Researcher: The surface this antibody Fv covers is a patch of helix, strand and loop on a DUF3888 domain-containing protein from Priestia megaterium.

The target sequence is: MKKNLCILSIITFIIFTFPINPKVEAVKPAVNEQYLQTSFLMLLDPYATKVINEKVGKDRSYSYFETQILSITKLEEGGYIVKVLYKTYTGPFNPPYGLETITFQIQSGSVKVIGFEHKKG

The starting binder is: VH: QVQLVQSGAEVKKPGSSVKVSCKASGDIFSTDGMSWVRQAPGQGLEWMGGIDPSYGSTNYAPKFQDTVTITADKSTNTVYMEMRSLRSEDTAVYYCASVTRDDSNSFYYDPWGQGTLVTVSS VL: QSALTQPASVSGSPGQSITISCTGTSSDVGHLDGVSWYQQHPGKAPKLMIFDVSKRPSGVSNRFSGSKSGNTASLTISGLQVEDEADYYCSSYFHRLRQFVFGGGTKLTVL

Modeller: The structures and binding effects here are all predicted, not measured. Numbering is sequential along each chain. Binder residues are marked heavy or light, and unmarked ones are the target's. Initially, residues from both chains surround the loop carrying P92 and F93, while light R96 forms a salt bridge with D45.

Researcher: Will S to N at heavy position 35, with R to K at light 98, let the binder engage the target more strongly?

Modeller: No, far less strongly, by prediction. Heavy S35 in CDR-H1 only grazes F93, while light R98 in CDR-L3 rests on Y89 and hydrogen-bonds to the P92 backbone. The mutant has no reliable placement. Lysine keeps the charge but offers fewer hydrogen-bonding options, though either mutation could be responsible.

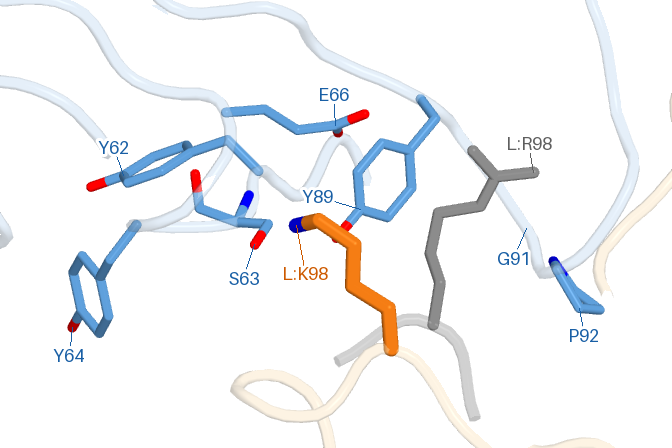
R to K at light 98, overlaid on the incumbent's pose near Y89 and P92, with the old side chain gray, the new orange and target residues blue. Each close-up shows one of several predicted models, with close polar atoms joined by dashes; the text follows the consensus of the predictions, so the two can differ.

Researcher: What's your verdict on G to P at heavy 33 with R to I at heavy 101?

Modeller: A predicted hindrance. Proline packs against F93, which glycine hardly reaches, and light R98 gains a salt bridge with E66. But isoleucine in CDR-H3 cannot replace arginine's hydrogen bond to the T90 backbone, a loss that may outweigh those gains.

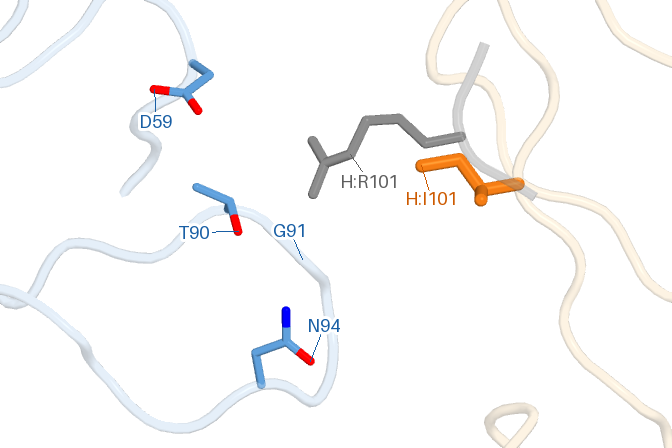
R to I at heavy 101, with D59, T90 and G91.

Researcher: Is G to M at heavy 50, with Y to D at light 93, expected to enhance or reduce affinity?

Modeller: Expected to reduce it greatly. Heavy G50 in CDR-H2 brushes F93, and light Y93 in CDR-L3 lies against P92. No dependable pose emerges. Methionine may crowd F93, or aspartate may be a poor substitute for a ring against proline.

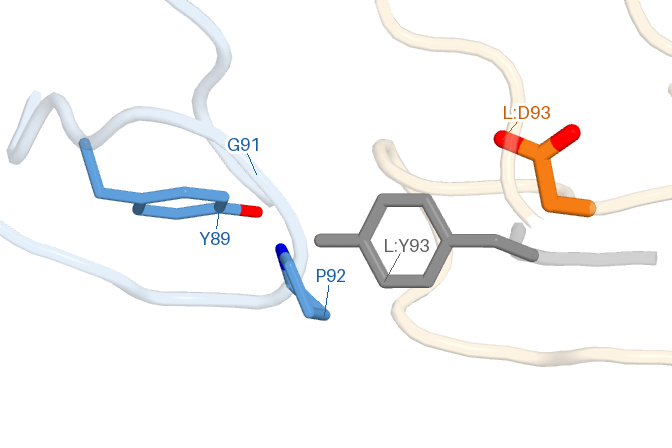
Y to D at light 93, with Y89, G91 and P92.

Researcher: Does S to D at heavy 57, with N to S at heavy 105, make the binder stickier?

Modeller: No, less sticky in the model. Aspartate in CDR-H2 still touches P95 but loses serine's hydrogen bond to the F93 backbone. In CDR-H3, the shorter serine gives up asparagine's contact with D59. Either loss could matter.

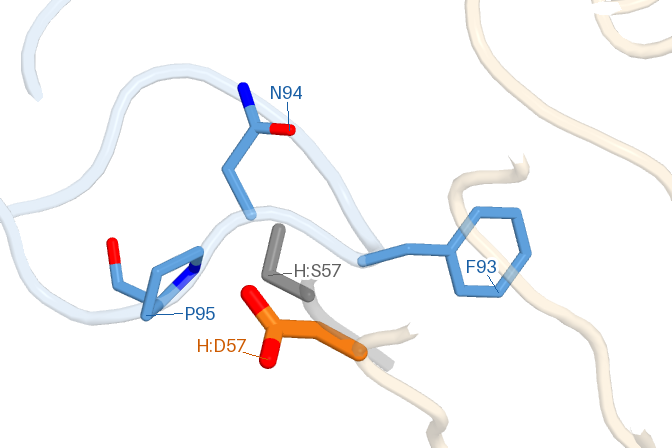
S to D at heavy 57, with F93, N94 and P95.

Researcher: What's the binding outcome of R to F at light 98 alone?

Modeller: A large predicted reduction. The ring packs more widely, against Y62, S63, Y89 and P92, and light H95 gains a backbone hydrogen bond with Y62. However, arginine's bond to P92 disappears, as does light R96's to S63. Extra packing apparently cannot replace those polar links.

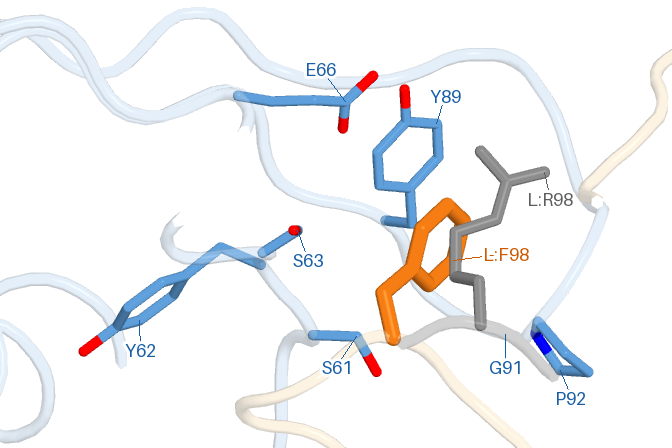
R to F at light 98, with Y62, S63, Y89 and P92.

Researcher: Would I to M at heavy 51, with S to V at heavy 57, be worth keeping?

Modeller: No, predicted binding declines. Heavy 51 only skims F93 either way. Valine touches F93 and P95 but has no hydroxyl to bond with the F93 backbone. Heavy N59 also loses its bond to P92, and heavy V99 its contact with F93, suggesting a looser hold on the loop.

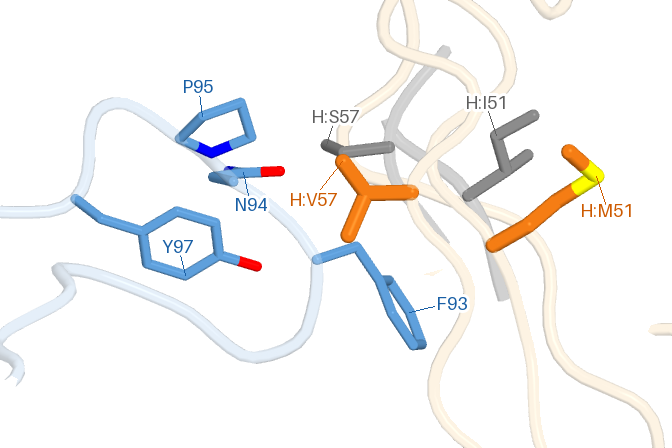
S to V at heavy 57 and I to M at heavy 51, with F93, N94 and P95.

Researcher: Will N to L at heavy 105, with D to A at light 28, strengthen engagement?

Modeller: Yes, the model has it binding more strongly. Leucine packs on S61, where asparagine meets D59. Light 28 in CDR-L1 loses a marginal touch on M42, and light R96 loses its bond to S63. Leucine's nonpolar bulk may fit this edge better, but the credit belongs to the pair, and this mutant becomes the incumbent.

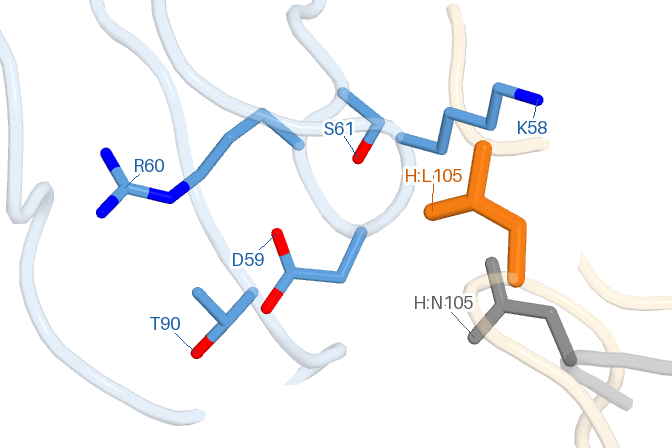
N to L at heavy 105, with D59, R60 and S61.

Researcher: Is G to R at heavy 50, with R to H at light 98, a help or a hindrance?

Modeller: A major hindrance, as computed. In the incumbent, light R98 hydrogen-bonds to the backbones of G91, P92 and N94. Histidine is probably too short for that, and arginine at heavy 50 may not fit beside F93. The mutant's position is too uncertain to tell which matters.

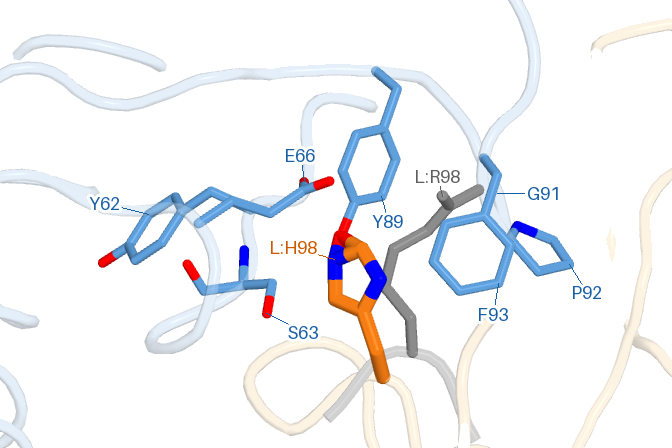
R to H at light 98, with G91, P92 and F93.

Researcher: What effect on affinity is expected from L to I at light 97 with F to Y at light 100?

Modeller: A steep reduction is expected. In CDR-L3, light L97 rests on F65, and light F100 on P92 and F93. Altered branching and an added hydroxyl look mild, yet no credible pose remains. The fit may be tight, but the contacts don't settle the cause.

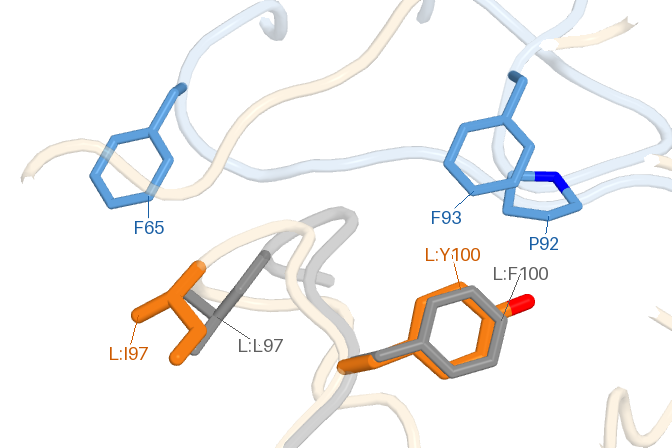
F to Y at light 100 and L to I at light 97, overlaid on the incumbent's pose near F65, P92 and F93.

Researcher: Does Y to R at light 93 alone make it stickier?

Modeller: No, far less sticky by prediction. Tyrosine lies against P92, whereas the arginine mutant cannot be placed reliably. Aromatic faces pair well with proline, so a ring probably suits this spot better than either charge.

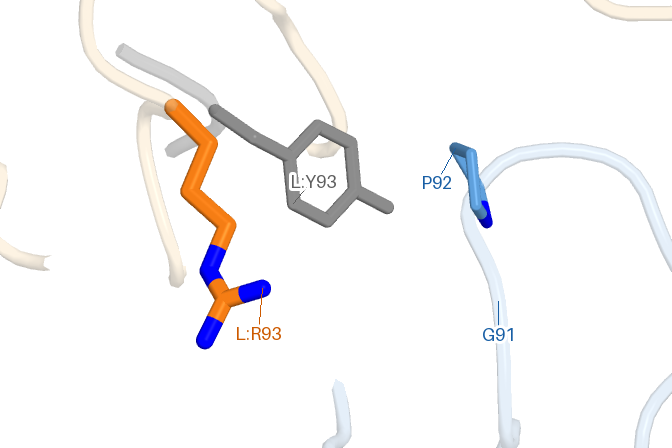
Y to R at light 93, overlaid on the incumbent's pose near G91 and P92.

Researcher: What comes of D to E at heavy 32 with F to A at heavy 107?

Modeller: A large drop in predicted binding. Heavy D32 in CDR-H1 only brushes P92 and F93, while heavy F107 in CDR-H3 covers G91 and P92. The mutant has no trustworthy pose. Losing the ring seems the likelier cause, though it isn't isolated.

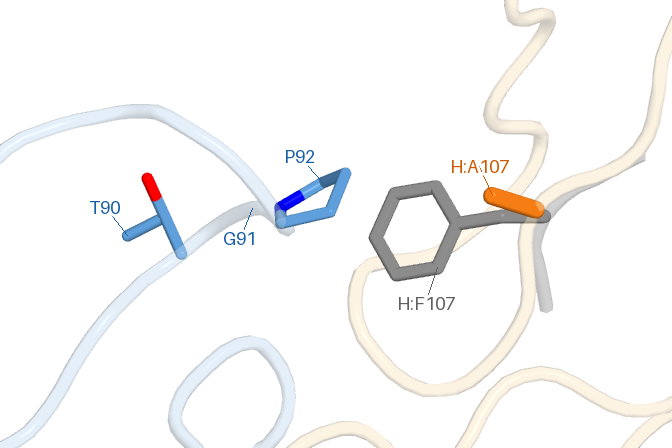
F to A at heavy 107, overlaid on the incumbent's pose near G91 and P92.

Researcher: Would G to S at heavy 50, with R to L at heavy 101, be worth adopting?

Modeller: No, modelled binding declines sharply, and the pose becomes uncertain. Leucine cannot make arginine's bond to T90, and even serine might crowd F93. Every replacement of heavy G50 so far comes with another mutation, so crowding remains a guess.

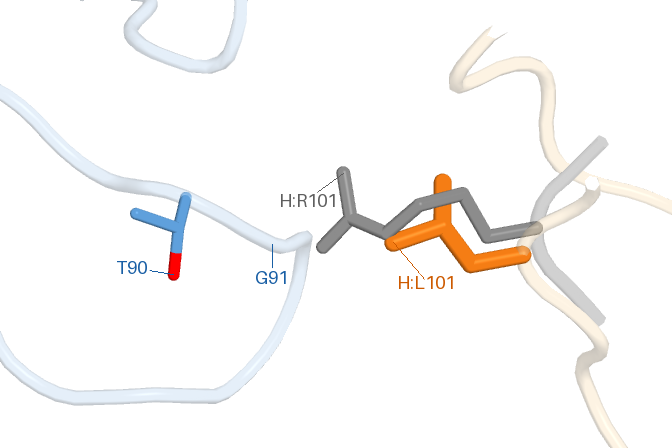
R to L at heavy 101, overlaid on the incumbent's pose near T90 and G91.

Researcher: Will M to F at heavy 34, with Y to F at light 93, give stronger engagement?

Modeller: No, it is predicted to bind about as strongly. Heavy 34 stays peripheral to F93. Light F93 keeps the P92 contact and adds Y89, to which light H95 gains a backbone hydrogen bond. The ring seems to matter more than its hydroxyl. The incumbent stays.

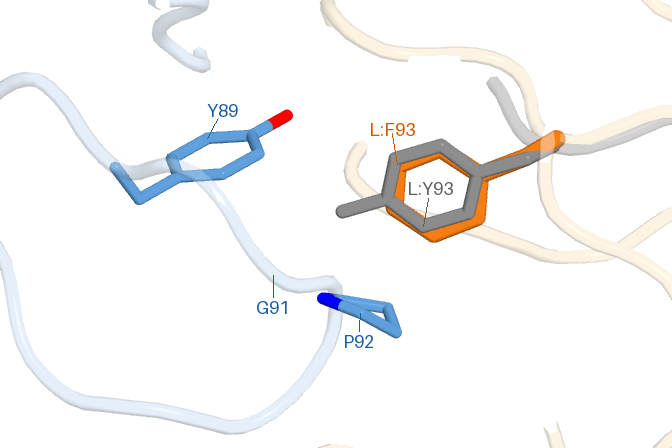
Y to F at light 93, with Y89, G91 and P92.

Researcher: Your verdict on S to T at heavy 57?

Modeller: A predicted help. Threonine keeps the hydrogen bond to the F93 backbone and restores packing on P95, which serine makes at the start but not in the incumbent. It probably benefits from adding a methyl while keeping the hydroxyl that aspartate and valine lack. This is the new incumbent.

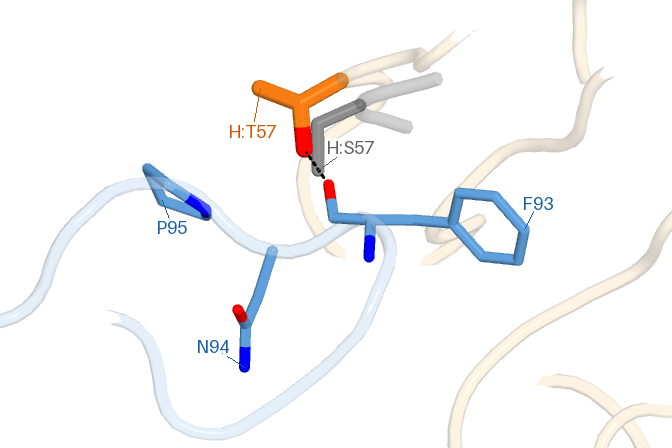
S to T at heavy 57, with F93, N94 and P95.

Researcher: Should S to K at heavy 104, with F to V at heavy 107, enhance or reduce affinity?

Modeller: It is expected to reduce it greatly. Lysine trades serine's contact with D59 for a hydrogen bond to the R60 backbone, and heavy D52 gains one to N94. But valine scarcely reaches P92, and light R98 loses its bond to G91. Again, the missing ring is a plausible cause.

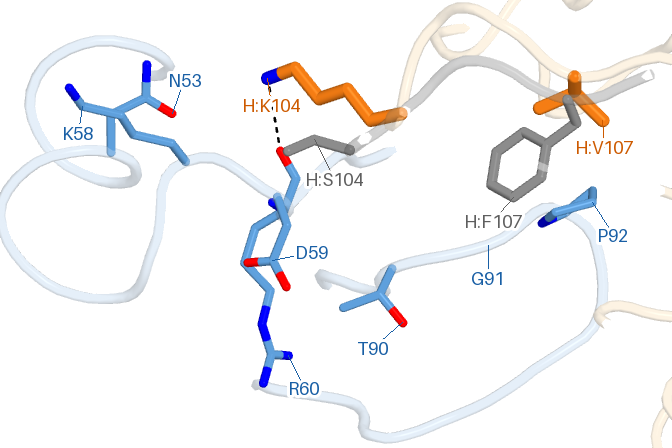
S to K at heavy 104 and F to V at heavy 107, with D59, R60, G91 and P92.

Researcher: Does L to T at heavy 105 make it stickier?

Modeller: No, much less sticky in the prediction. Leucine packs on D59 and S61, whereas threonine only grazes S61. Light R96 loses its bond to S61, light R98 its bond to G91, and heavy D52 its contact with N94. Leucine's reach appears to steady the wider interface.

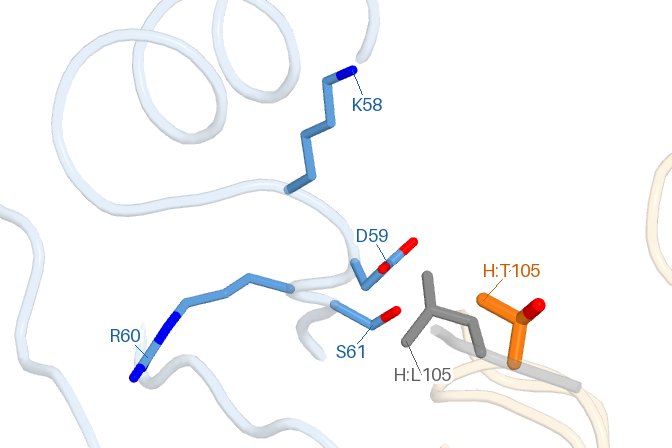
L to T at heavy 105, with D59, R60 and S61.

Researcher: Which design is best overall?

Modeller: The incumbent, carrying S to T at heavy 57, N to L at heavy 105 and D to A at light 28. Its interface is confidently modelled, and its predicted binding is far better than the starting design's.

Its sequence is: VH: QVQLVQSGAEVKKPGSSVKVSCKASGDIFSTDGMSWVRQAPGQGLEWMGGIDPSYGTTNYAPKFQDTVTITADKSTNTVYMEMRSLRSEDTAVYYCASVTRDDSLSFYYDPWGQGTLVTVSS VL: QSALTQPASVSGSPGQSITISCTGTSSAVGHLDGVSWYQQHPGKAPKLMIFDVSKRPSGVSNRFSGSKSGNTASLTISGLQVEDEADYYCSSYFHRLRQFVFGGGTKLTVL

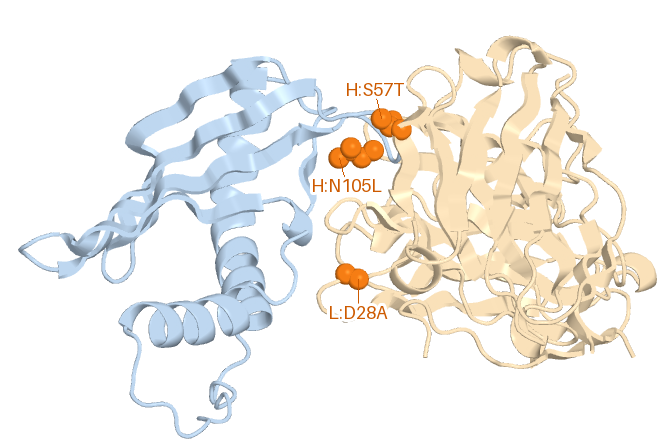
The final complex, with the target pale blue, the binder pale orange and side chains that differ from the start as orange spheres.

Researcher: So what does this target want from a binder?

Modeller: The predictions favor enclosing the loop from T90 to P95 with rings while hydrogen-bonding to its backbone. That means aromatics at light 93, light 100 and heavy 107 against P92, and heavy W47 against F93. The backbone bonds come from arginines at light 98 and heavy 101, asparagine at heavy 59 and threonine at heavy 57. Beyond the loop, leucine suits heavy 105, while light R96 pairs with D45 and light L97 covers F65.

The predictions argue most directly against charge at light 93, phenylalanine at light 98 and a short polar side chain at heavy 105. On evidence from paired mutations only, they also discourage shrinking heavy F107, enlarging heavy G50 or removing the hydrogen-bonding groups at heavy 57 and 101.